Client: The target is a DUF2187 domain-containing protein from Lactobacillaceae: MDKENLNIGDIVTGKVNEDLESAFTGTVEKVYENSALVTITDFDAVDKANVSELNNKIVVNLKQLKAAKTK

The starting design is a 76-residue minibinder: DESEEEMRDILNIAMHIYKKRKKKAAEEGGSEDAEKRIKAKVIRRFSSMFKRAFDRPPSVVEAEAALAIVVAAVNN

Backbone model:
Amino acid sequence: MDKENLNIGDIVTGKVNEDLESAFTGTVEKVYENSALVTITDFDAVDKANVSELNNKIVVNLKQLKAAKTK
Amino acid sequence: DESEEEMRDILNIAMHIYKKRKKKAAEEGGSEDAEKRIKAKVIRRFSSMFKRAFDRPPSVVEAEAALAIVVAAVNN
């Protein structure tokens, strides 16, 4: 996603190549130049321990984020 | 500066990882080998977030400085 189209409080989906095995859903807490801090709110059970270890937070590159379905 | 805030947020997550794994290791008796494995995990998690944030891996110096900050903050 582009930084200019991303706002604090937005609901997004993300997929990272490390740290988590599956896609997750979360709320944007902060937006940086190339990444965002996301509070994870929904995740696959396979990632339960990973999410807990990260304190439900992950830094994700904007290219790895998509807006949750909103119309 | 966004870079400083971003780094601080990454370090906070790394501190949580270190603290949580230290508590678990202490419950299991703890060892020097456990501490080494915990530090390696923290470096790995820090490095992956760093790479996502800055589009490059951290240098060895950057990774070691981050680990030192995390350890000092949790063990103060």
């Amino acid at each position: 996603m582009d930084k200019e189209n991303l706002n604090i409080g937005d609901i997004v989906t993300g997929k990272v190549n490390e740290d988590l095995e599956s896609a997750f859903t979360g709320t944007v807490e902060k937006v940086y130049e190339n990444s965002a801090l996301v509070t994870i709110t929904d995740f696959d059970a396979v990632d339960k321990a990973n999410v807990s270890e990260l304190n439900n937070k992950i830094v994700v590159n904007l290219k790895q984020l998509k807006a949750a379905k909103t119309k | 500066d966004e870079s400083e805030e971003e780094m601080r947020d990454i370090l906070n997550i790394a501190m949580h990882i270190y603290k949580k794994r230290k508590k678990k290791a202490a419950e299991e008796g703890g060892s020097e080998d456990a501490e080494k494995r915990i530090k390696a995990k923290v470096i790995r998690r820090f490095s992956s977030m760093f790479k996502r944030a800055f589009d490059r891996p951290p240098s060895v110096v950057e990774a070691e400085a981050a680990l030192a900050i995390v350890v000092a903050a949790v063990n103060n």

How does it sit?

Consultant: All structures and binding outcomes here come from computation, not experiment. The binder uses two helices. On the first, Asp9 pairs with target Lys30, Ile13 rests against target Leu54 and Lys57, and Arg21 pairs with target Glu53. On the second, Arg45 and Arg52 form salt bridges to target Asp19, while Met49 lies against target Val59.

Client: What do I13L and A53G do?

Consultant: They are predicted to be neutral, so the start remains the working design. Binder Leu13 keeps target Lys57 but loses Leu54. Binder Gly53, like the alanine, only grazes the target, so removing the methyl probably costs little.

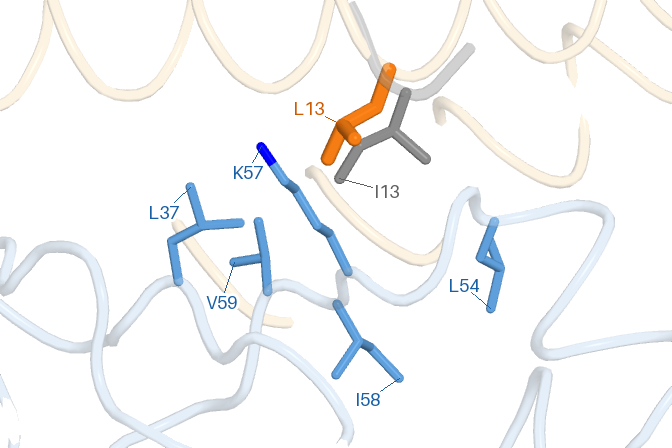
I13L near target Leu54 and Lys57, with the old side chain gray, the new one orange and target residues blue. In every panel, a dashed line is a polar contact in that particular model; the text counts only contacts that most of the models share.

Client: And I13L with K41S and D55A?

Consultant: This variant is also predicted to be neutral. The binder gives up a marginal contact from Lys41 to target Glu53 and a hydrogen bond from loop residue Asp55 to target Asn61. Neither appears essential.

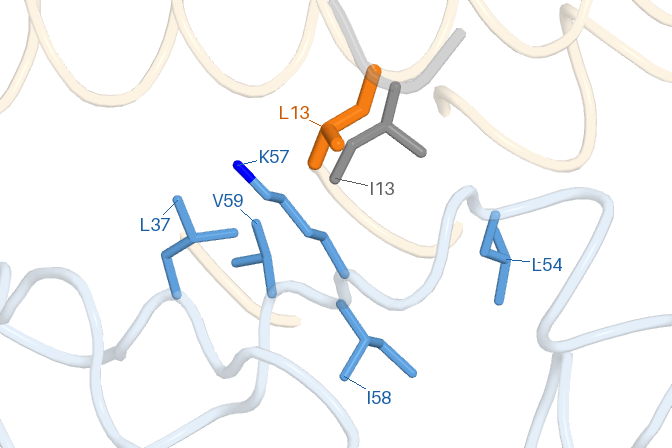
I13L beside target Leu37, Leu54 and Lys57.

Client: How about D9F, I10L and R52F?

Consultant: Together they are computed to be strongly unfavorable. Binder Leu10 still meets target Val59, and both phenylalanines find surfaces to rest on, but the salt bridges from positions 9 and 52 to target Lys30 and Asp19 disappear. Nonpolar contact seems a poor substitute for those charge pairs.

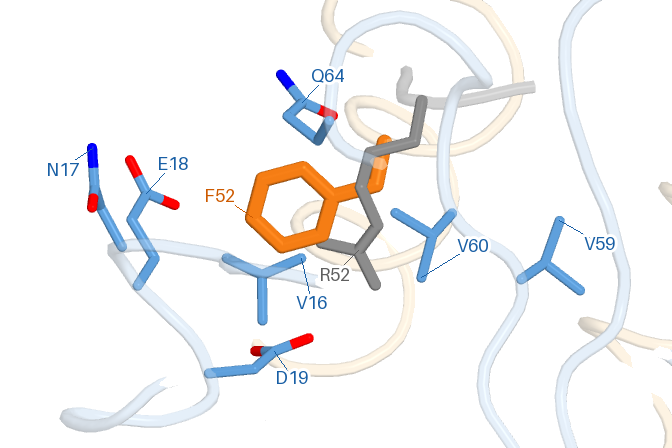
R52F with target Val16, Asp19 and Val59.

Client: What happens with I13V and A53R?

Consultant: The pair is predicted to be strongly deleterious. The shorter binder Val13 hardly reaches target Leu54 and Lys57, while binder Arg53 adds bulk near target Asn34 and Ser35 without firm contact. Either replacement could be responsible.

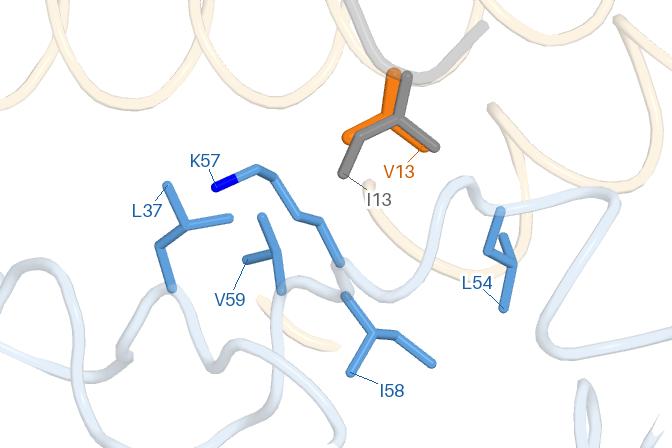
I13V near target Leu54 and Lys57.

Client: And I10F with K20L?

Consultant: That is computed to be unfavorable. Binder Phe10 touches target Val59 just as isoleucine does. Binder Leu20 leans on target Glu53 but cannot supply lysine's hydrogen bond to target Ser52, which may be part of the cost.

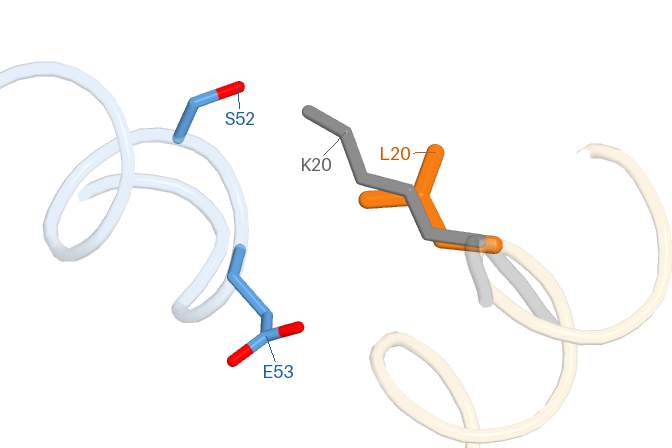
K20L beside target Ser52 and Glu53.

Client: What about E6K and R45Q?

Consultant: They are predicted to be neutral. Binder Lys6 stays against target Tyr32 without the hydrogen bond to Ser35. Binder Gln45 loses arginine's salt bridges to target Asp19 and Glu53, suggesting that this network contributes less than its appearance implies.

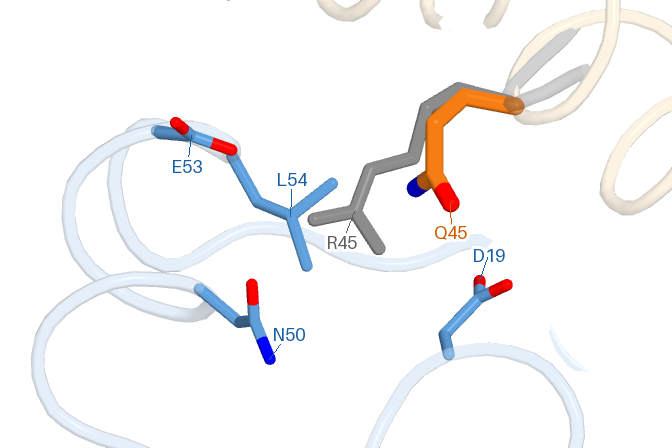
R45Q among target Asp19, Asn50, Glu53 and Leu54.

Client: How do E5D, R45A and R52L fare?

Consultant: This combination is predicted to be deleterious. Binder Asp5 shifts from target Lys30 to Tyr32, and both arginine bridges to target Asp19 vanish, although binder Leu52 contacts target Val16 and Val60. Since the preceding variant tolerates losing Arg45, position 52 is a plausible cause, though not an isolated one.

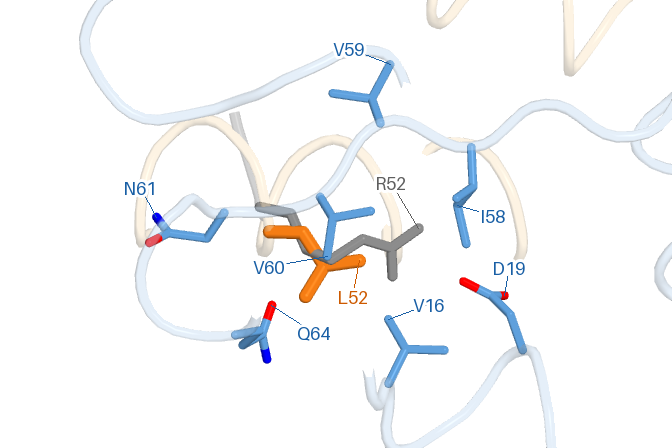
R52L near target Val16, Asp19 and Val60.

Client: And K41M with R45F?

Consultant: The computed effect is neutral. Binder Met41 remains peripheral, while Phe45 exchanges arginine's polar bonds for packing against target Asp19, Glu53 and Leu54. This site apparently accepts a hydrophobic side chain.

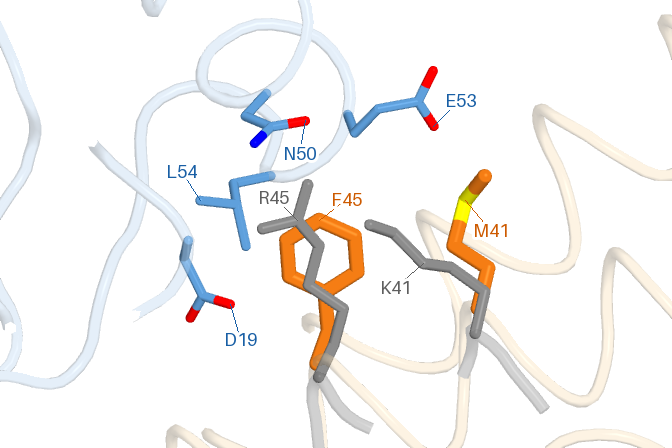
R45F and K41M with target Asp19, Glu53 and Leu54.

Client: What do D9E and A53H give?

Consultant: A variant computed to be strongly unfavorable. Binder Glu9 keeps the bridge to target Lys30 but loses the hydrogen bond to Tyr32. Binder His53 gains hydrogen bonds to target Asn34 and Ser35, so the contacts alone do not explain so large a drop.

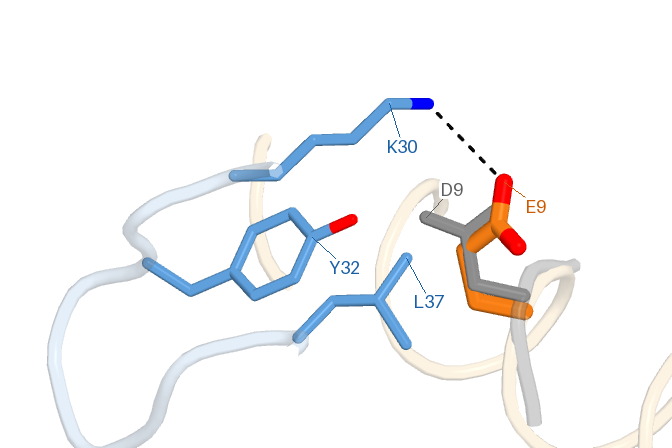
D9E beside target Lys30, Tyr32 and Leu37.

Client: How about E6F and S48Y?

Consultant: These are predicted to be deleterious. Binder Phe6 covers target Tyr32 and Val59, and binder Tyr48 meets target Glu18, but hydrogen bonds to target Ser35 and Asp19 are lost. The rings may not repay that loss.

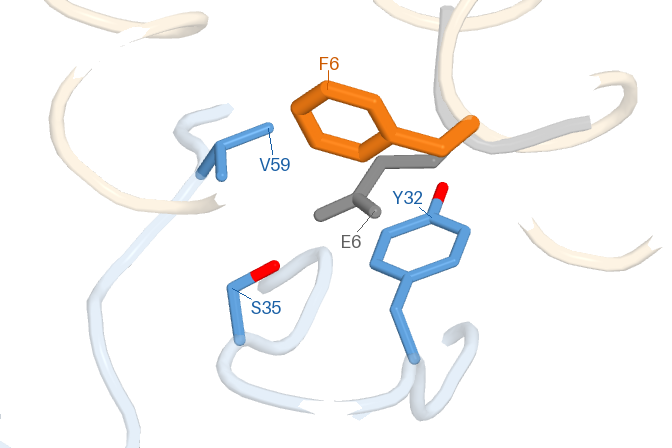
E6F near target Tyr32, Ser35 and Val59.

Client: And D9F, R45K and S48M?

Consultant: The set is computed to be strongly unfavorable. Binder Lys45 retains a bridge to target Asp19, but binder Met48 loses serine's hydrogen bond to it. Binder Phe9 again abandons target Lys30 and Tyr32, and binder Ile13 loses its packing, perhaps disturbed by the nearby ring.

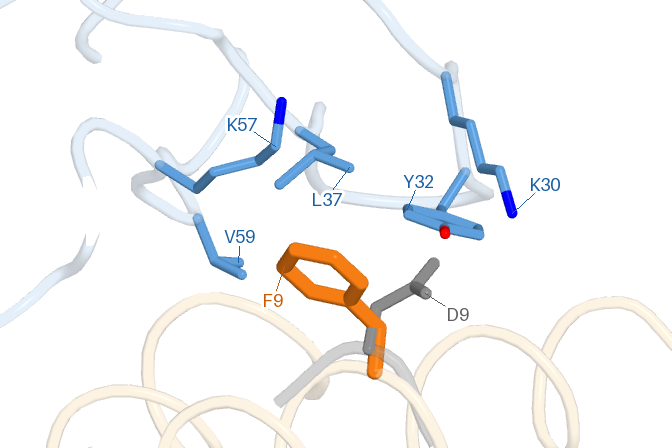
D9F among target Lys30, Tyr32, Leu37, Lys57 and Val59.

Client: What about E2W, H16N and R21N?

Consultant: They are predicted to be neutral, and the working design is still the start. Binder Trp2 makes no lasting contact, and the asparagines give up a hydrogen bond and a salt bridge to target Glu53. These interactions seem dispensable, though new contacts nearby may compensate.

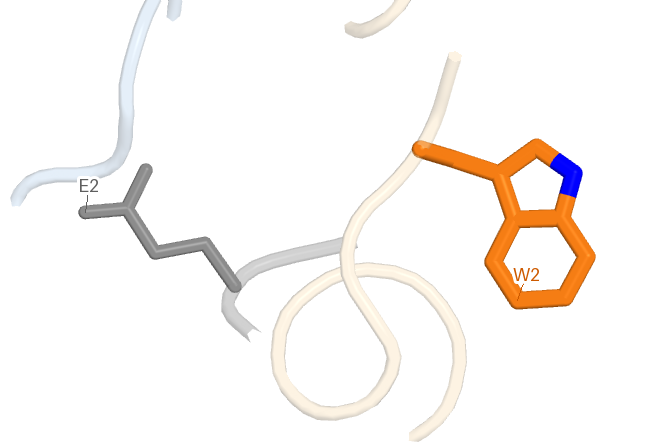
E2W, with the old binder overlaid on the new pose and no target residue close enough to draw.

Client: What happens with I17A and R45V?

Consultant: The pair is predicted to be beneficial, and both enter the working design. Binder Ala17 gains a backbone-to-backbone hydrogen bond with target Glu53. Binder Val45 trades arginine's polar network for contact with target Leu54, and binder Met49 now reaches target Leu54 and Ile58. Smaller side chains may let the helices settle closer, though neither replacement can take sole credit.

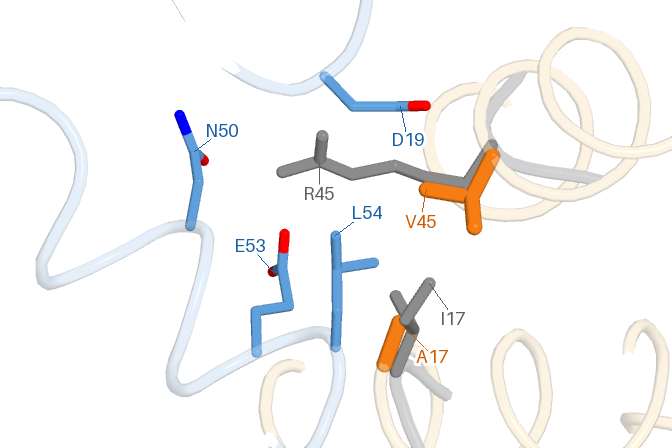
R45V and I17A near target Asp19, Glu53 and Leu54.

Client: And K20Q with A53Y?

Consultant: Against the new working design, this is computed to be strongly unfavorable. Binder Gln20 preserves the hydrogen bond to target Ser52, and binder Tyr53 adds contact with target Tyr32 and Ser35. Those contacts do not explain the drop, but bulk at position 53 may shift neighboring binder Arg52, which loses target Ile58.

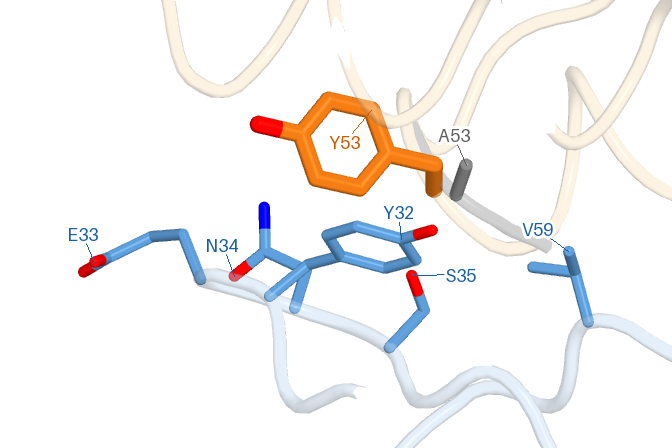
A53Y beside target Tyr32, Asn34 and Ser35.

Client: How do E6V and R21H fare?

Consultant: They are predicted to be neutral and are not kept. Binder Val6 still rests on target Tyr32, while binder His21 replaces the salt bridge to target Glu53 with a hydrogen bond, apparently an adequate exchange.

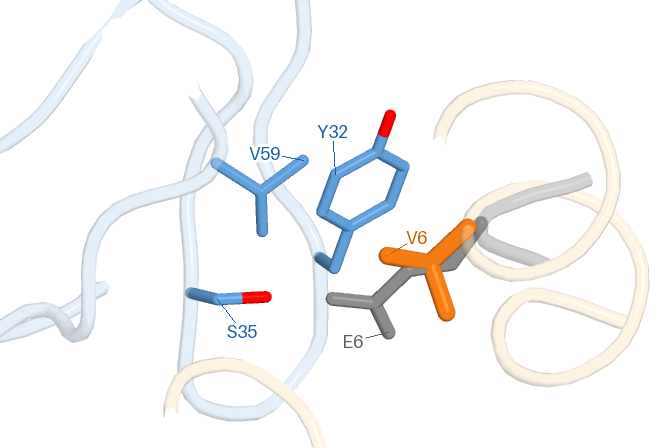
E6V with target Tyr32, Ser35 and Val59.

Client: What about E6D, K20H and R52E?

Consultant: This variant is predicted to be deleterious. Binder positions 6 and 20 lose hydrogen bonds to target Ser35 and Ser52. Binder Glu52 bonds to target Asn61, but its reversed charge cannot pair with target Asp19, a likely contributor.

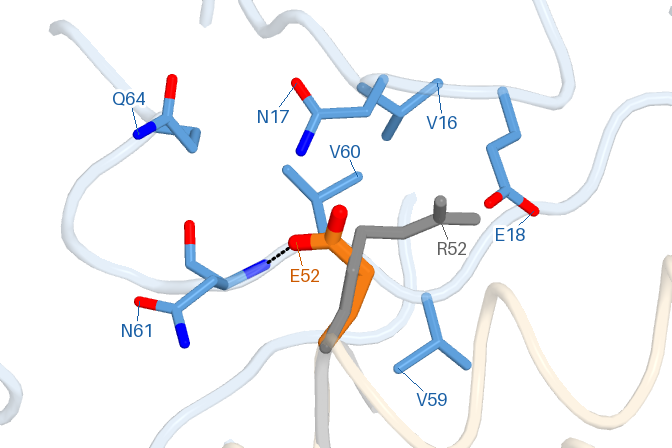
R52E near target Val16, Val60 and Asn61.

Client: And E6A, K41Y and D55N?

Consultant: These are computed to be favorable, and all three join the working design. Binder Tyr41 hydrogen-bonds to target Glu53, which lysine scarcely reaches. Binder Ala6 keeps target Tyr32, and binder Asn55 keeps the bond to target Asn61. The new bond may help, as may shedding two acidic groups, but their effects are not separated.

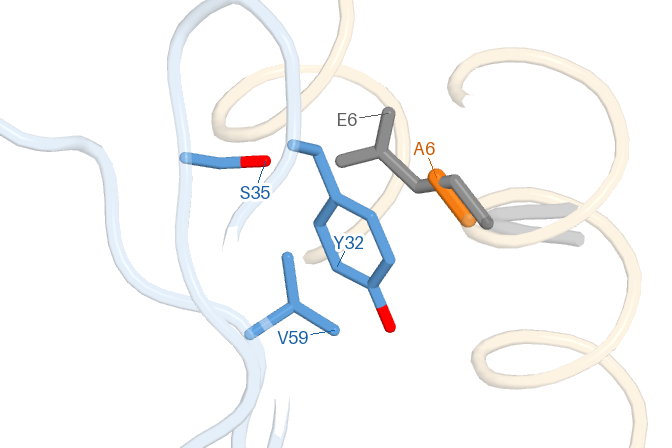
E6A beside target Tyr32, Ser35 and Val59.

Client: What do A17V, R21E and A53M do?

Consultant: They are computed to be unfavorable and are dropped. Binder Val17 loses the backbone bond to target Glu53, binder Glu21 brings a like charge beside it, and binder Tyr41 no longer bonds to it. Binder Met53 gains contact with target Tyr32 and Val59, apparently without making up the loss.

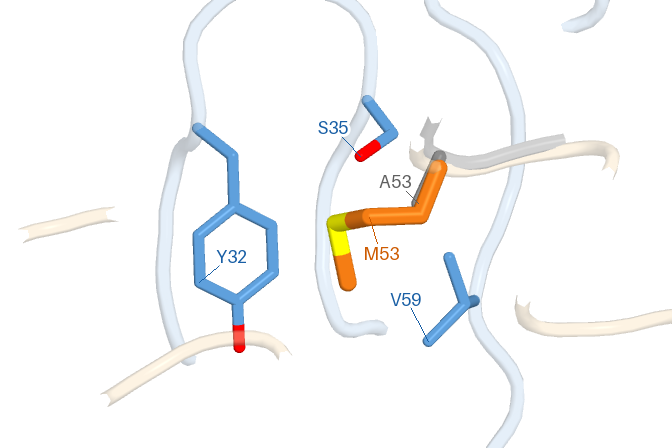
A53M near target Tyr32, Ser35 and Val59.

Client: Which design comes out best overall?

Consultant: The one carrying E6A, I17A, K41Y, R45V and D55N. It is predicted to be far better than the start, with a confidently modelled interface: DESEEAMRDILNIAMHAYKKRKKKAAEEGGSEDAEKRIKAYVIRVFSSMFKRAFNRPPSVVEAEAALAIVVAAVNN

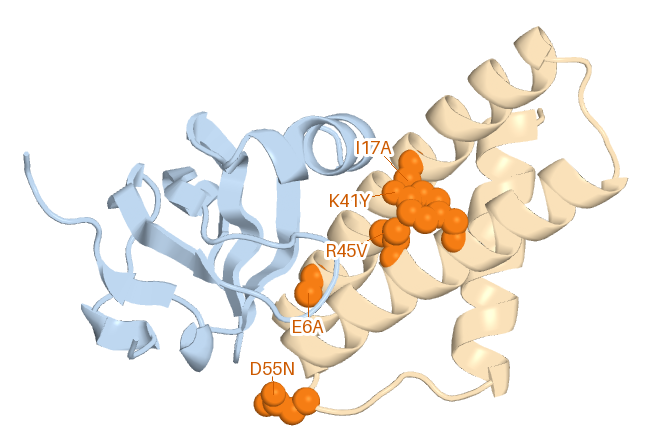
The final complex, with the target pale blue, the binder pale orange and side chains that differ from the start as orange spheres.

Client: So what does this target want from a binder?

Consultant: The predictions favor two charged anchors: binder Asp9 facing target Lys30 and Tyr32, and binder Arg52 facing target Asp19. Between them, they favor aliphatic side chains at binder positions 10, 13, 45 and 49, covering target Leu54, Ile58 and Val59. Around target Glu53, the favored arrangement has a small residue at binder position 17 and hydrogen-bond donors such as binder Tyr41.

They argue against replacing either anchor, enlarging binder Ala53 or putting an acid beside target Glu53, and every variant replacing binder Lys20 or Ser48 also fares worse. Binder positions 2, 6 and 55 look more permissive. Because the replacements come in groups, each of these preferences remains an inference.